The target is coatomer subunit zeta from green plants (Viridiplantae).

Target sequence: MTEIVDPTIPVVKNMLLLDAEGKRVAVKYFTTDMTSVAAQANYEKNVFAKTARTNARGEAEITMFDDVVVVYKFLGDLMFYVTGDQDENEVVLYSVLQGFYESINLLLRNAVEKKTVLENLDLVLLAMDEIVDGGLILETDAGVVASRVTMRQDGDDSPMGADSANNPGLVTLSQAFGSIKDQVARSLLK

Starting minibinder: SESEEEIIARYAYELLIEYRDDPEVRKHLREQQKKGKPLTEEMVKEELKNNPEFRKLILKLLQ

Structure prediction before any mutation:
């Protein structure tokens, strides 16, 4: 039961962080039909209008309209949205949504509100990039996302750095890095 | 103690993250995600075991 999927269709169409009035705080769009400011503004207005009356503060919610599925959650004065095509696996989209709000919650030390997000917008945008890149899901574990963001912010992006005591497979083999590469190659050629 | 299979999967996983802009990497990850299989070390381990085209991709990235 394996289907051939068109690799040019993004899994995630957009990620939005809107305020309680539906105004954008941080957004990422990944489809070519959403490159204009007018198209984005219309989408943001429409998704807000369809979701603002629901109480998505406890559990994440799902809605479908036009040709999209949207999973969303409200936290404080912010509204988190992840959009996929109507045929997308909603469980995958929920995982992205969960990674989205949880990673920001970790990075902002549980002070997730519009003011704090705007004061730390670089961290928020970096977190969004670590979760989804060009519509492709990279990581949904909030701890991993937050760790990668802090590594990039510090300018020390070497997980094989000599100072890392918690990288046993790579750090302990730093002098034998070519050995791991050779081990991988030998294993794959069997 | 981590098995050889797990070490190889972790290394391949890190290669995919590093080469995430490569068109063939993006194509493979996209295909797996459409099947509900997000990028994880477990997905990579399973693909290394079962998918000759994926093994070929990883070999290409090693060069």
């Amino acid at each position: 039961m394996t289907e051939i999927v068109d690799p040019t269709i993004p899994v995630v169409k957009n990620m939005l962080l809107l305020d309680a009035e539906g105004k954008r705080v941080a957004v990422k769009y990944f489809t070519t039909d959403m490159t204009s400011v007018a198209a984005q503004a219309n989408y943001e207005k429409n998704v807000f209008a369809k979701t603002a009356r629901t109480n998505a503060r406890g559990e994440a919610e799902i809605t479908m309209f036009d040709d999209v599925v949207v999973v969303y959650k409200f936290l404080g004065d912010l509204m988190f949205y992840v959009t996929g095509d109507q045929d997308e696996n909603e469980v995958v989209l929920y995982s992205v949504l969960q990674g989205f709000y949880e990673s920001i919650n970790l990075l902002l030390r549980n002070a997730v509100e519009k003011k704090t997000v705007l004061e730390n917008l670089d961290l928020v945008l970096l977190a969004m990039d670590e979760i989804v890149d060009g519509g492709l899901i990279l990581e949904t574990d909030a701890g991993v996302v937050a760790s990668r963001v802090t590594m990039r912010q510090d300018g020390d992006d070497s997980p094989m750095g000599a100072d890392s005591a918690n990288n046993p497979g790579l750090v302990t083999l730093s002098q034998a890095f070519g050995s791991i590469k050779d081990q991988v190659a030998r294993s794959l050629l069997k | 103690s981590e098995s050889e299979e797990e070490i190889i999967a972790r290394y391949a996983y890190e290669l995919l993250i590093e080469y995430r802009d490569d068109p063939e990497v993006r194509k493979h990850l996209r295909e797996q995600q459409k099947k509900g299989k997000p990028l994880t070390e477990e997905m990579v381990k399973e693909e290394l075991k079962n998918n000759p085209e994926f093994r070929k991709l990883i070999l290409k990235l090693l060069q």

Every structure and binding outcome here came from computation, and none was measured in an experiment.

## Design 1

Y11F+R30S left predicted binding about the same, so the starting design remained the reference. In the binder's first helix, Tyr11 had packed against the target's Ile180, Lys181 and Val184; phenylalanine kept the two hydrophobic partners and traded Lys181 for Leu173. In the second helix, Ser30 preserved arginine's hydrogen bond to the backbone of target Ile9 but lost target Val11. Binder Lys34 gained contacts nearby, perhaps compensating.

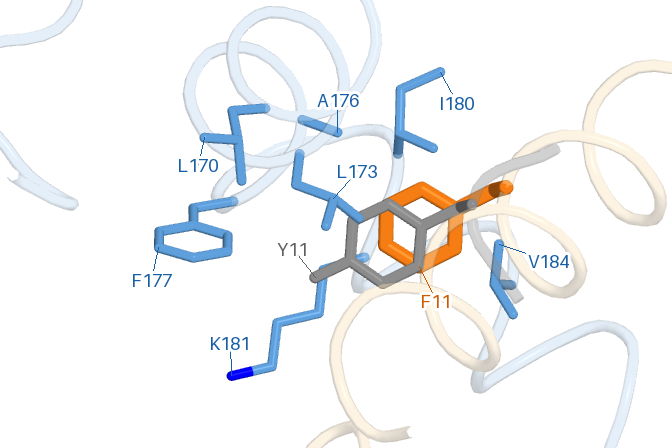
Y11F near target Ile180, Lys181 and Val184, with the old side chain gray, the new one orange and target residues blue. Here and below, any dashes link polar atoms that lie close in one sampled model; the text goes by what most predictions agree on, which may be fewer bonds.

## Design 2

With E4S+I8T+R30A+I58L, predicted affinity hardly moved, and the reference stayed. The original residues had touched the target at Gln183 (from Glu4), Val184 and Ser187 (from Ile8), Ile9 and Val11 (from Arg30), and Leu188 (from Ile58). The variant could not be placed reliably, making this weak evidence that those contacts were dispensable.

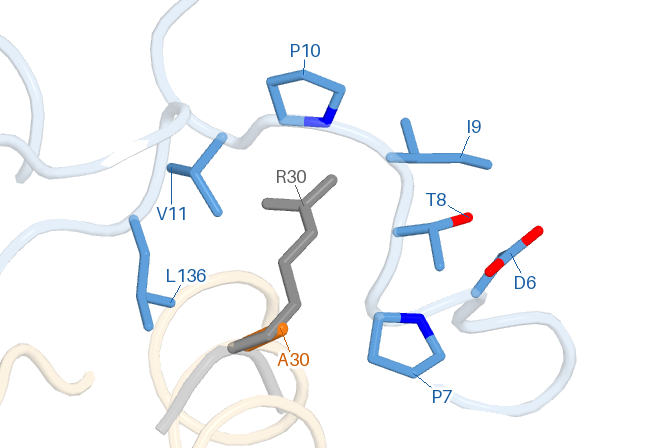
R30A beside target Ile9, Pro10 and Val11.

## Design 3

R20F+L48K was predicted to weaken binding and was dropped. Arg20, in a binder loop, had formed a salt bridge with target Asp133 and packed on Leu138, while Leu48 in the third helix had rested on target Leu188. No dependable pose emerged, but losing a charge pair or putting lysine against a hydrophobic surface could each have been costly.

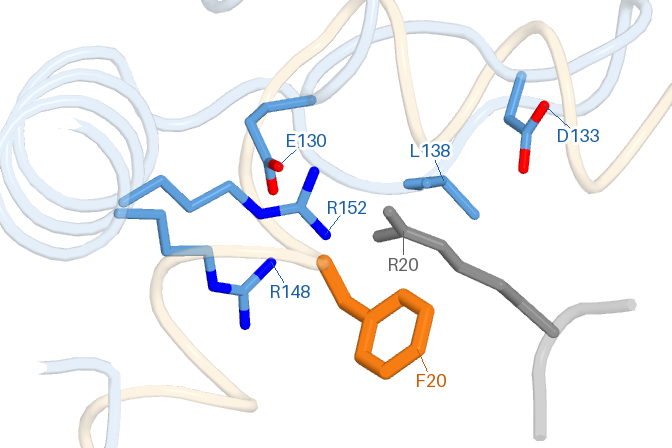
R20F, overlaid on the earlier pose, near target Asp133 and Leu138.

## Design 4

Predicted affinity fell with I8F+R20E+R26Q+L59Q, which was discarded. Binder Arg20 and Arg26 had both engaged target Asp133, so these edits removed positive charge beside an acid and added a negative one. The binder's Ile8 and Leu59 had packed along the target helix bearing Val184 and Leu188, where extra bulk or polarity might fit poorly. With the placement uncertain, no single edit could be blamed.

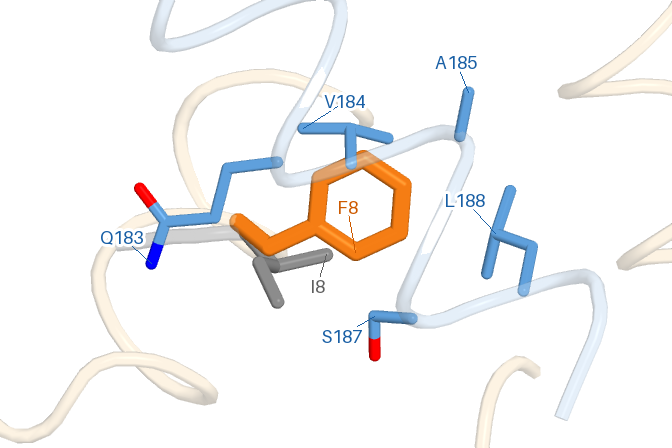
I8F, overlaid on the earlier pose, beside target Val184, Ser187 and Leu188.

## Design 5

I17P+E31R was expected to hurt and was not kept. Binder Ile17 had only grazed target Leu138 and Arg148, and Glu31 had no steady partner, so lost contacts explained little. Proline may have distorted the first helix, though the model offered no trustworthy pose.

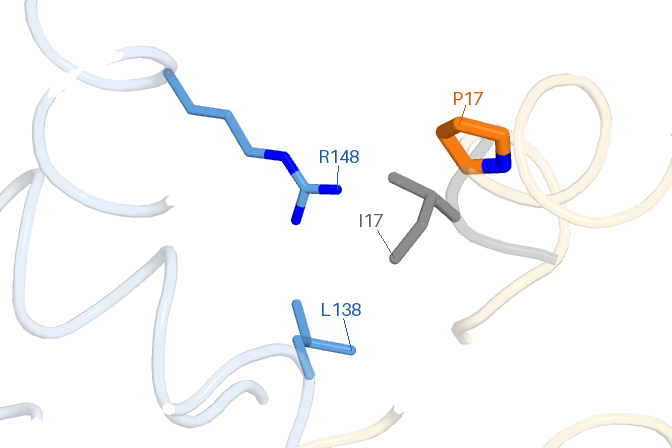
I17P, overlaid on the earlier pose, near target Leu138 and Arg148.

## Design 6

P38V was predicted to strengthen binding and became the reference. Pro38, in a binder loop, had made no consistent contact, whereas valine packed against target Val92 and Ile137. This edit came alone, and its branched hydrocarbon side chain probably helped by covering a hydrophobic patch that proline had left unused.

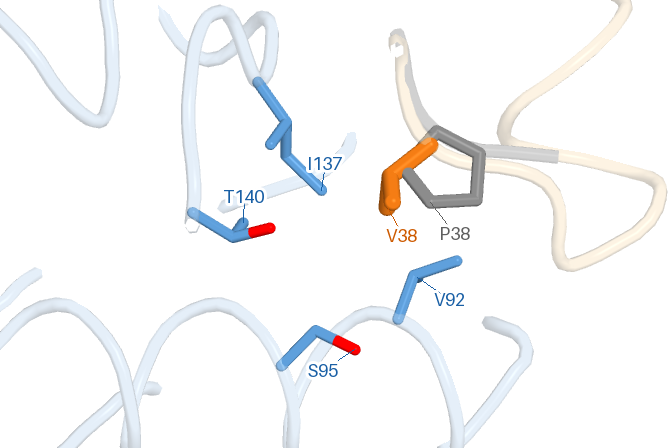
P38V beside target Val92 and Ile137.

## Design 7

R26L+L29E lowered predicted affinity, leaving Design 6 as the reference. From the binder's second helix, Arg26 had made a salt bridge and a backbone hydrogen bond with target Asp133, and Leu29 had packed on target Leu136. The new arrangement was unresolved, but leucine's side chain can supply neither polar interaction, and glutamate is a poor partner for a leucine.

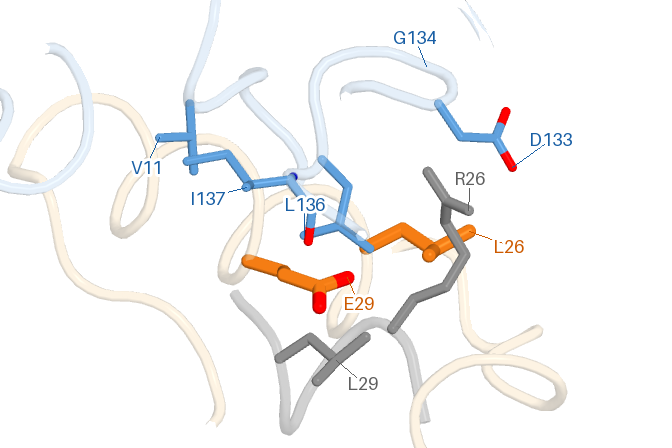
R26L+L29E, overlaid on the earlier pose, near target Asp133 and Leu136.

## Design 8

I17Q+R20Q+R30Y+Q33S was predicted to weaken binding greatly and was set aside. Binder Ile17 and Arg20 had packed on target Arg148 and Leu138, respectively. Arg30 had hydrogen-bonded to the backbone of target Pro7 and Ile9, and Gln33 to that of Ile137. Disturbing so many anchors together plausibly caused the loss, although no reliable pose showed which mattered.

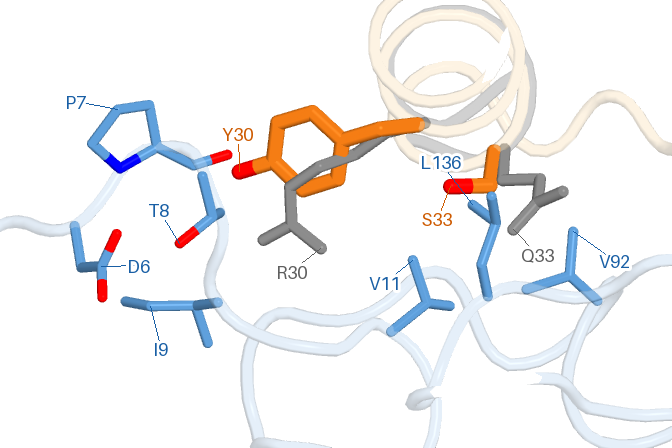
R30Y+Q33S, overlaid on the earlier pose, near target Pro7, Ile9 and Val11.

## Design 9

Predicted affinity rose with E4Q+I17H, and this became the reference. Binder position 4 merely brushed target Gln183 before and after. His17 kept isoleucine's packing on target Arg148 and added Leu138, although binder Tyr13 lost its hydrogen bond to Arg148. The ring's broader contact was the likelier benefit, but it was not tested alone.

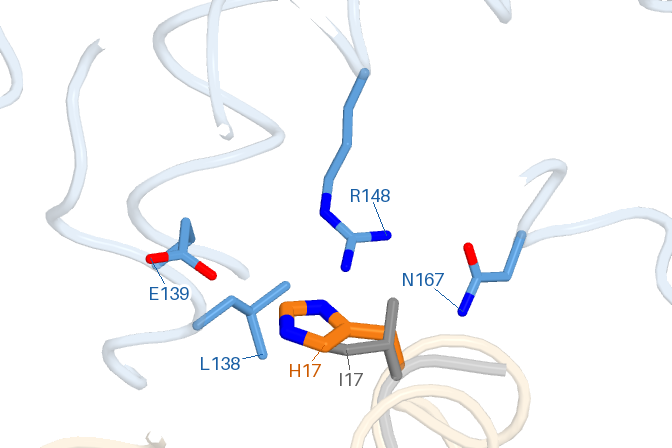
I17H beside target Leu138 and Arg148.

## Design 10

Q4E+E14N was expected to help, and both edits were carried forward. The restored Glu4 still scarcely reached target Gln183. In the same binder helix, Glu14 had formed a salt bridge with target Arg148 and packed on Leu170, while Asn14 only skimmed Arg148. Binder Arg20 also came near that like-charged arginine. These contacts did not explain the gain.

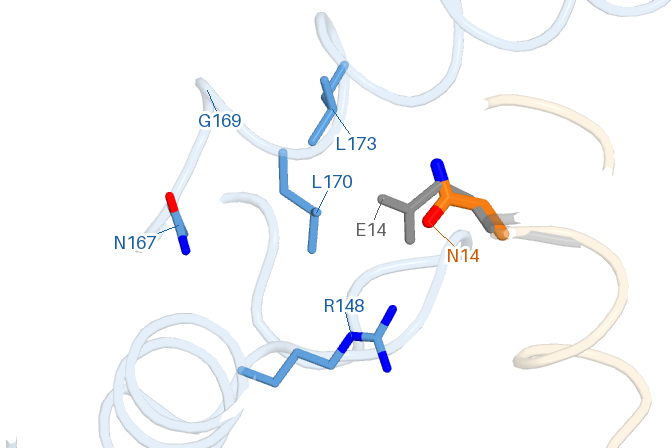
E14N near target Arg148 and Leu170.

## Design 11

R30E sharply reduced predicted affinity and was rejected. In the reference, binder Arg30 had hydrogen-bonded to the backbone of target Ile9, packed on Val11 and Leu136, and paired with Glu88. The variant had no well-defined pose. Since serine and alanine had seemed tolerable here in earlier combinations, repulsion from the target's Glu88 was a likelier cause than simply losing arginine.

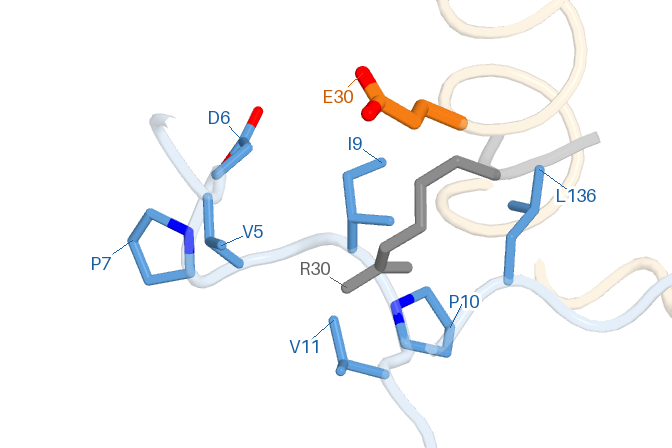
R30E near target Ile9, Val11 and Leu136.

## Design 12

I8T was predicted to weaken binding, so Design 10 remained the reference. Threonine kept isoleucine's packing on target Val184 and added Leu188. Elsewhere, binder Arg30 lost target Val11 and Glu88 but gained a backbone hydrogen bond to Pro7, while binder Lys34 took up Glu88. Threonine's polarity may have suited the hydrophobic patch less well, though the contacts gave no clear answer.

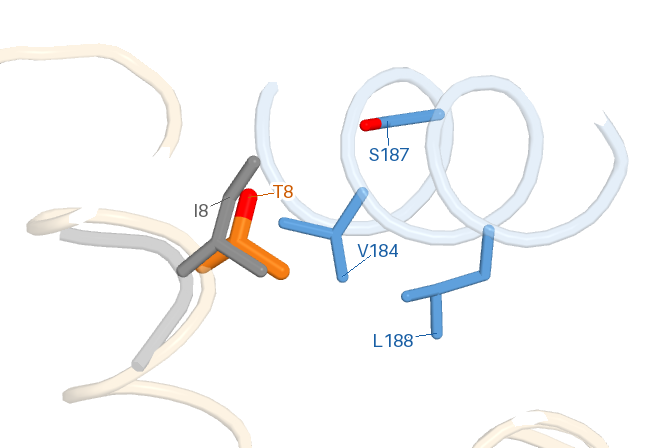
I8T beside target Val184, Ser187 and Leu188.

## Design 13

I8T+L29I+Q33N+T40S raised predicted affinity and became the reference. Binder Thr8 again reached target Val184 and Leu188. Ile29 traded leucine's packing on target Leu136 for glancing contacts, Asn33 kept glutamine's hold on target Val11 and Ile137, and loop position 40 still had no steady partner.

Binder Lys34 gained a salt bridge to target Glu88 and binder Val38 reached target Glu139, while the binder's His17 lost hydrogen bonds and its Arg30 lost some packing. Because I8T alone had been unfavorable, the other edits apparently outweighed its cost or changed its setting.

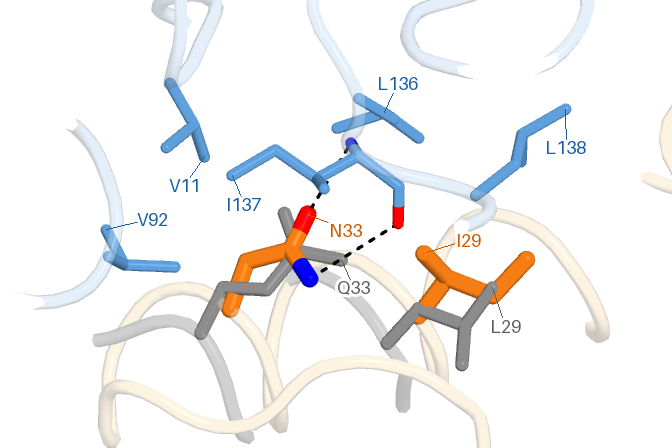
Q33N+L29I near target Val11, Leu136 and Ile137.

## Design 14

Y11R+N33Q was expected to hurt considerably and was not retained. Binder Tyr11 had packed on target Lys181 and Val184, but arginine touched only Ile180. Gln33 made the same contacts as asparagine. Binder Val38 lost target Ile137 and Glu139, despite gains at the binder's His17 and Ile29. Replacing an aromatic ring with a positive charge near the target's Lys181 was the leading suspect, though that edit was not isolated.

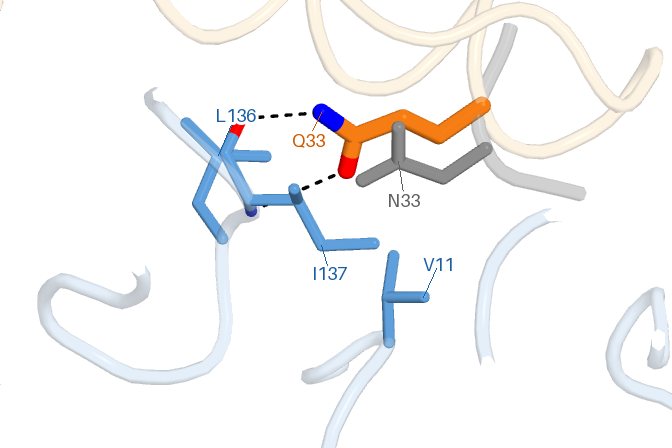
N33Q beside target Val11, Leu136 and Ile137.

## Design 15

H28W+M43L was predicted to strengthen binding and was kept. Neither position, in the binder's second and third helices respectively, made steady target contact before or after. Better packing within the binder was conceivable, but the interface did not account for the result.

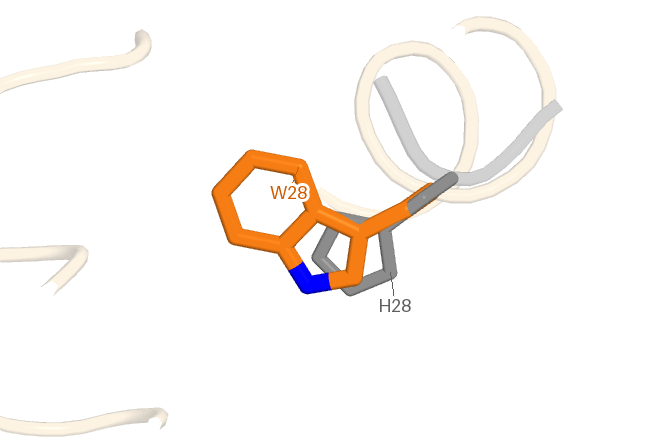
H28W, with no target residue close enough to be drawn.

## What the predictions favor

Design 15 was the best overall, with a confidently modelled interface and much stronger predicted binding than the start. It carried I8T+E14N+I17H+H28W+L29I+Q33N+P38V+T40S+M43L.

Final sequence: SESEEEITARYAYNLLHEYRDDPEVRKWIREQNKKGKVLSEELVKEELKNNPEFRKLILKLLQ

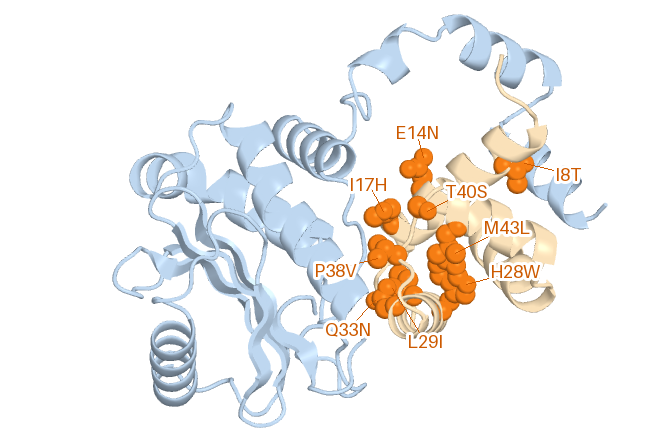
The final complex, with the target pale blue, the binder pale orange and side chains that differ from the start as orange spheres.

The predictions favored largely hydrophobic coverage of the target helix spanning Ile180 to Leu189, supplied by the binder's Tyr11, Leu48, Ile58, Leu59 and Leu62. Position 11 appeared to suit an aromatic ring, while threonine at 8 came through only alongside other edits.

Around the target's Leu136 to Leu138, the favored binder had valine at 38, the clearest single gain, together with histidine at 17, a nonpolar residue at 29 and an amide at 33 to bond with the backbone. Binder Arg20, Arg26 and Lys34 supplied positive charge near the target's Glu130, Asp133 and Glu88, respectively, and binder Arg30 bonded to the backbone of target Ile9.

The clearest thing to avoid was glutamate at binder position 30. With less certainty, since the edits came in groups, the predictions also disfavored removing Arg20 or Arg26, placing proline in the first helix, and putting charged or polar side chains at 29, 48 or 59, or arginine at 11.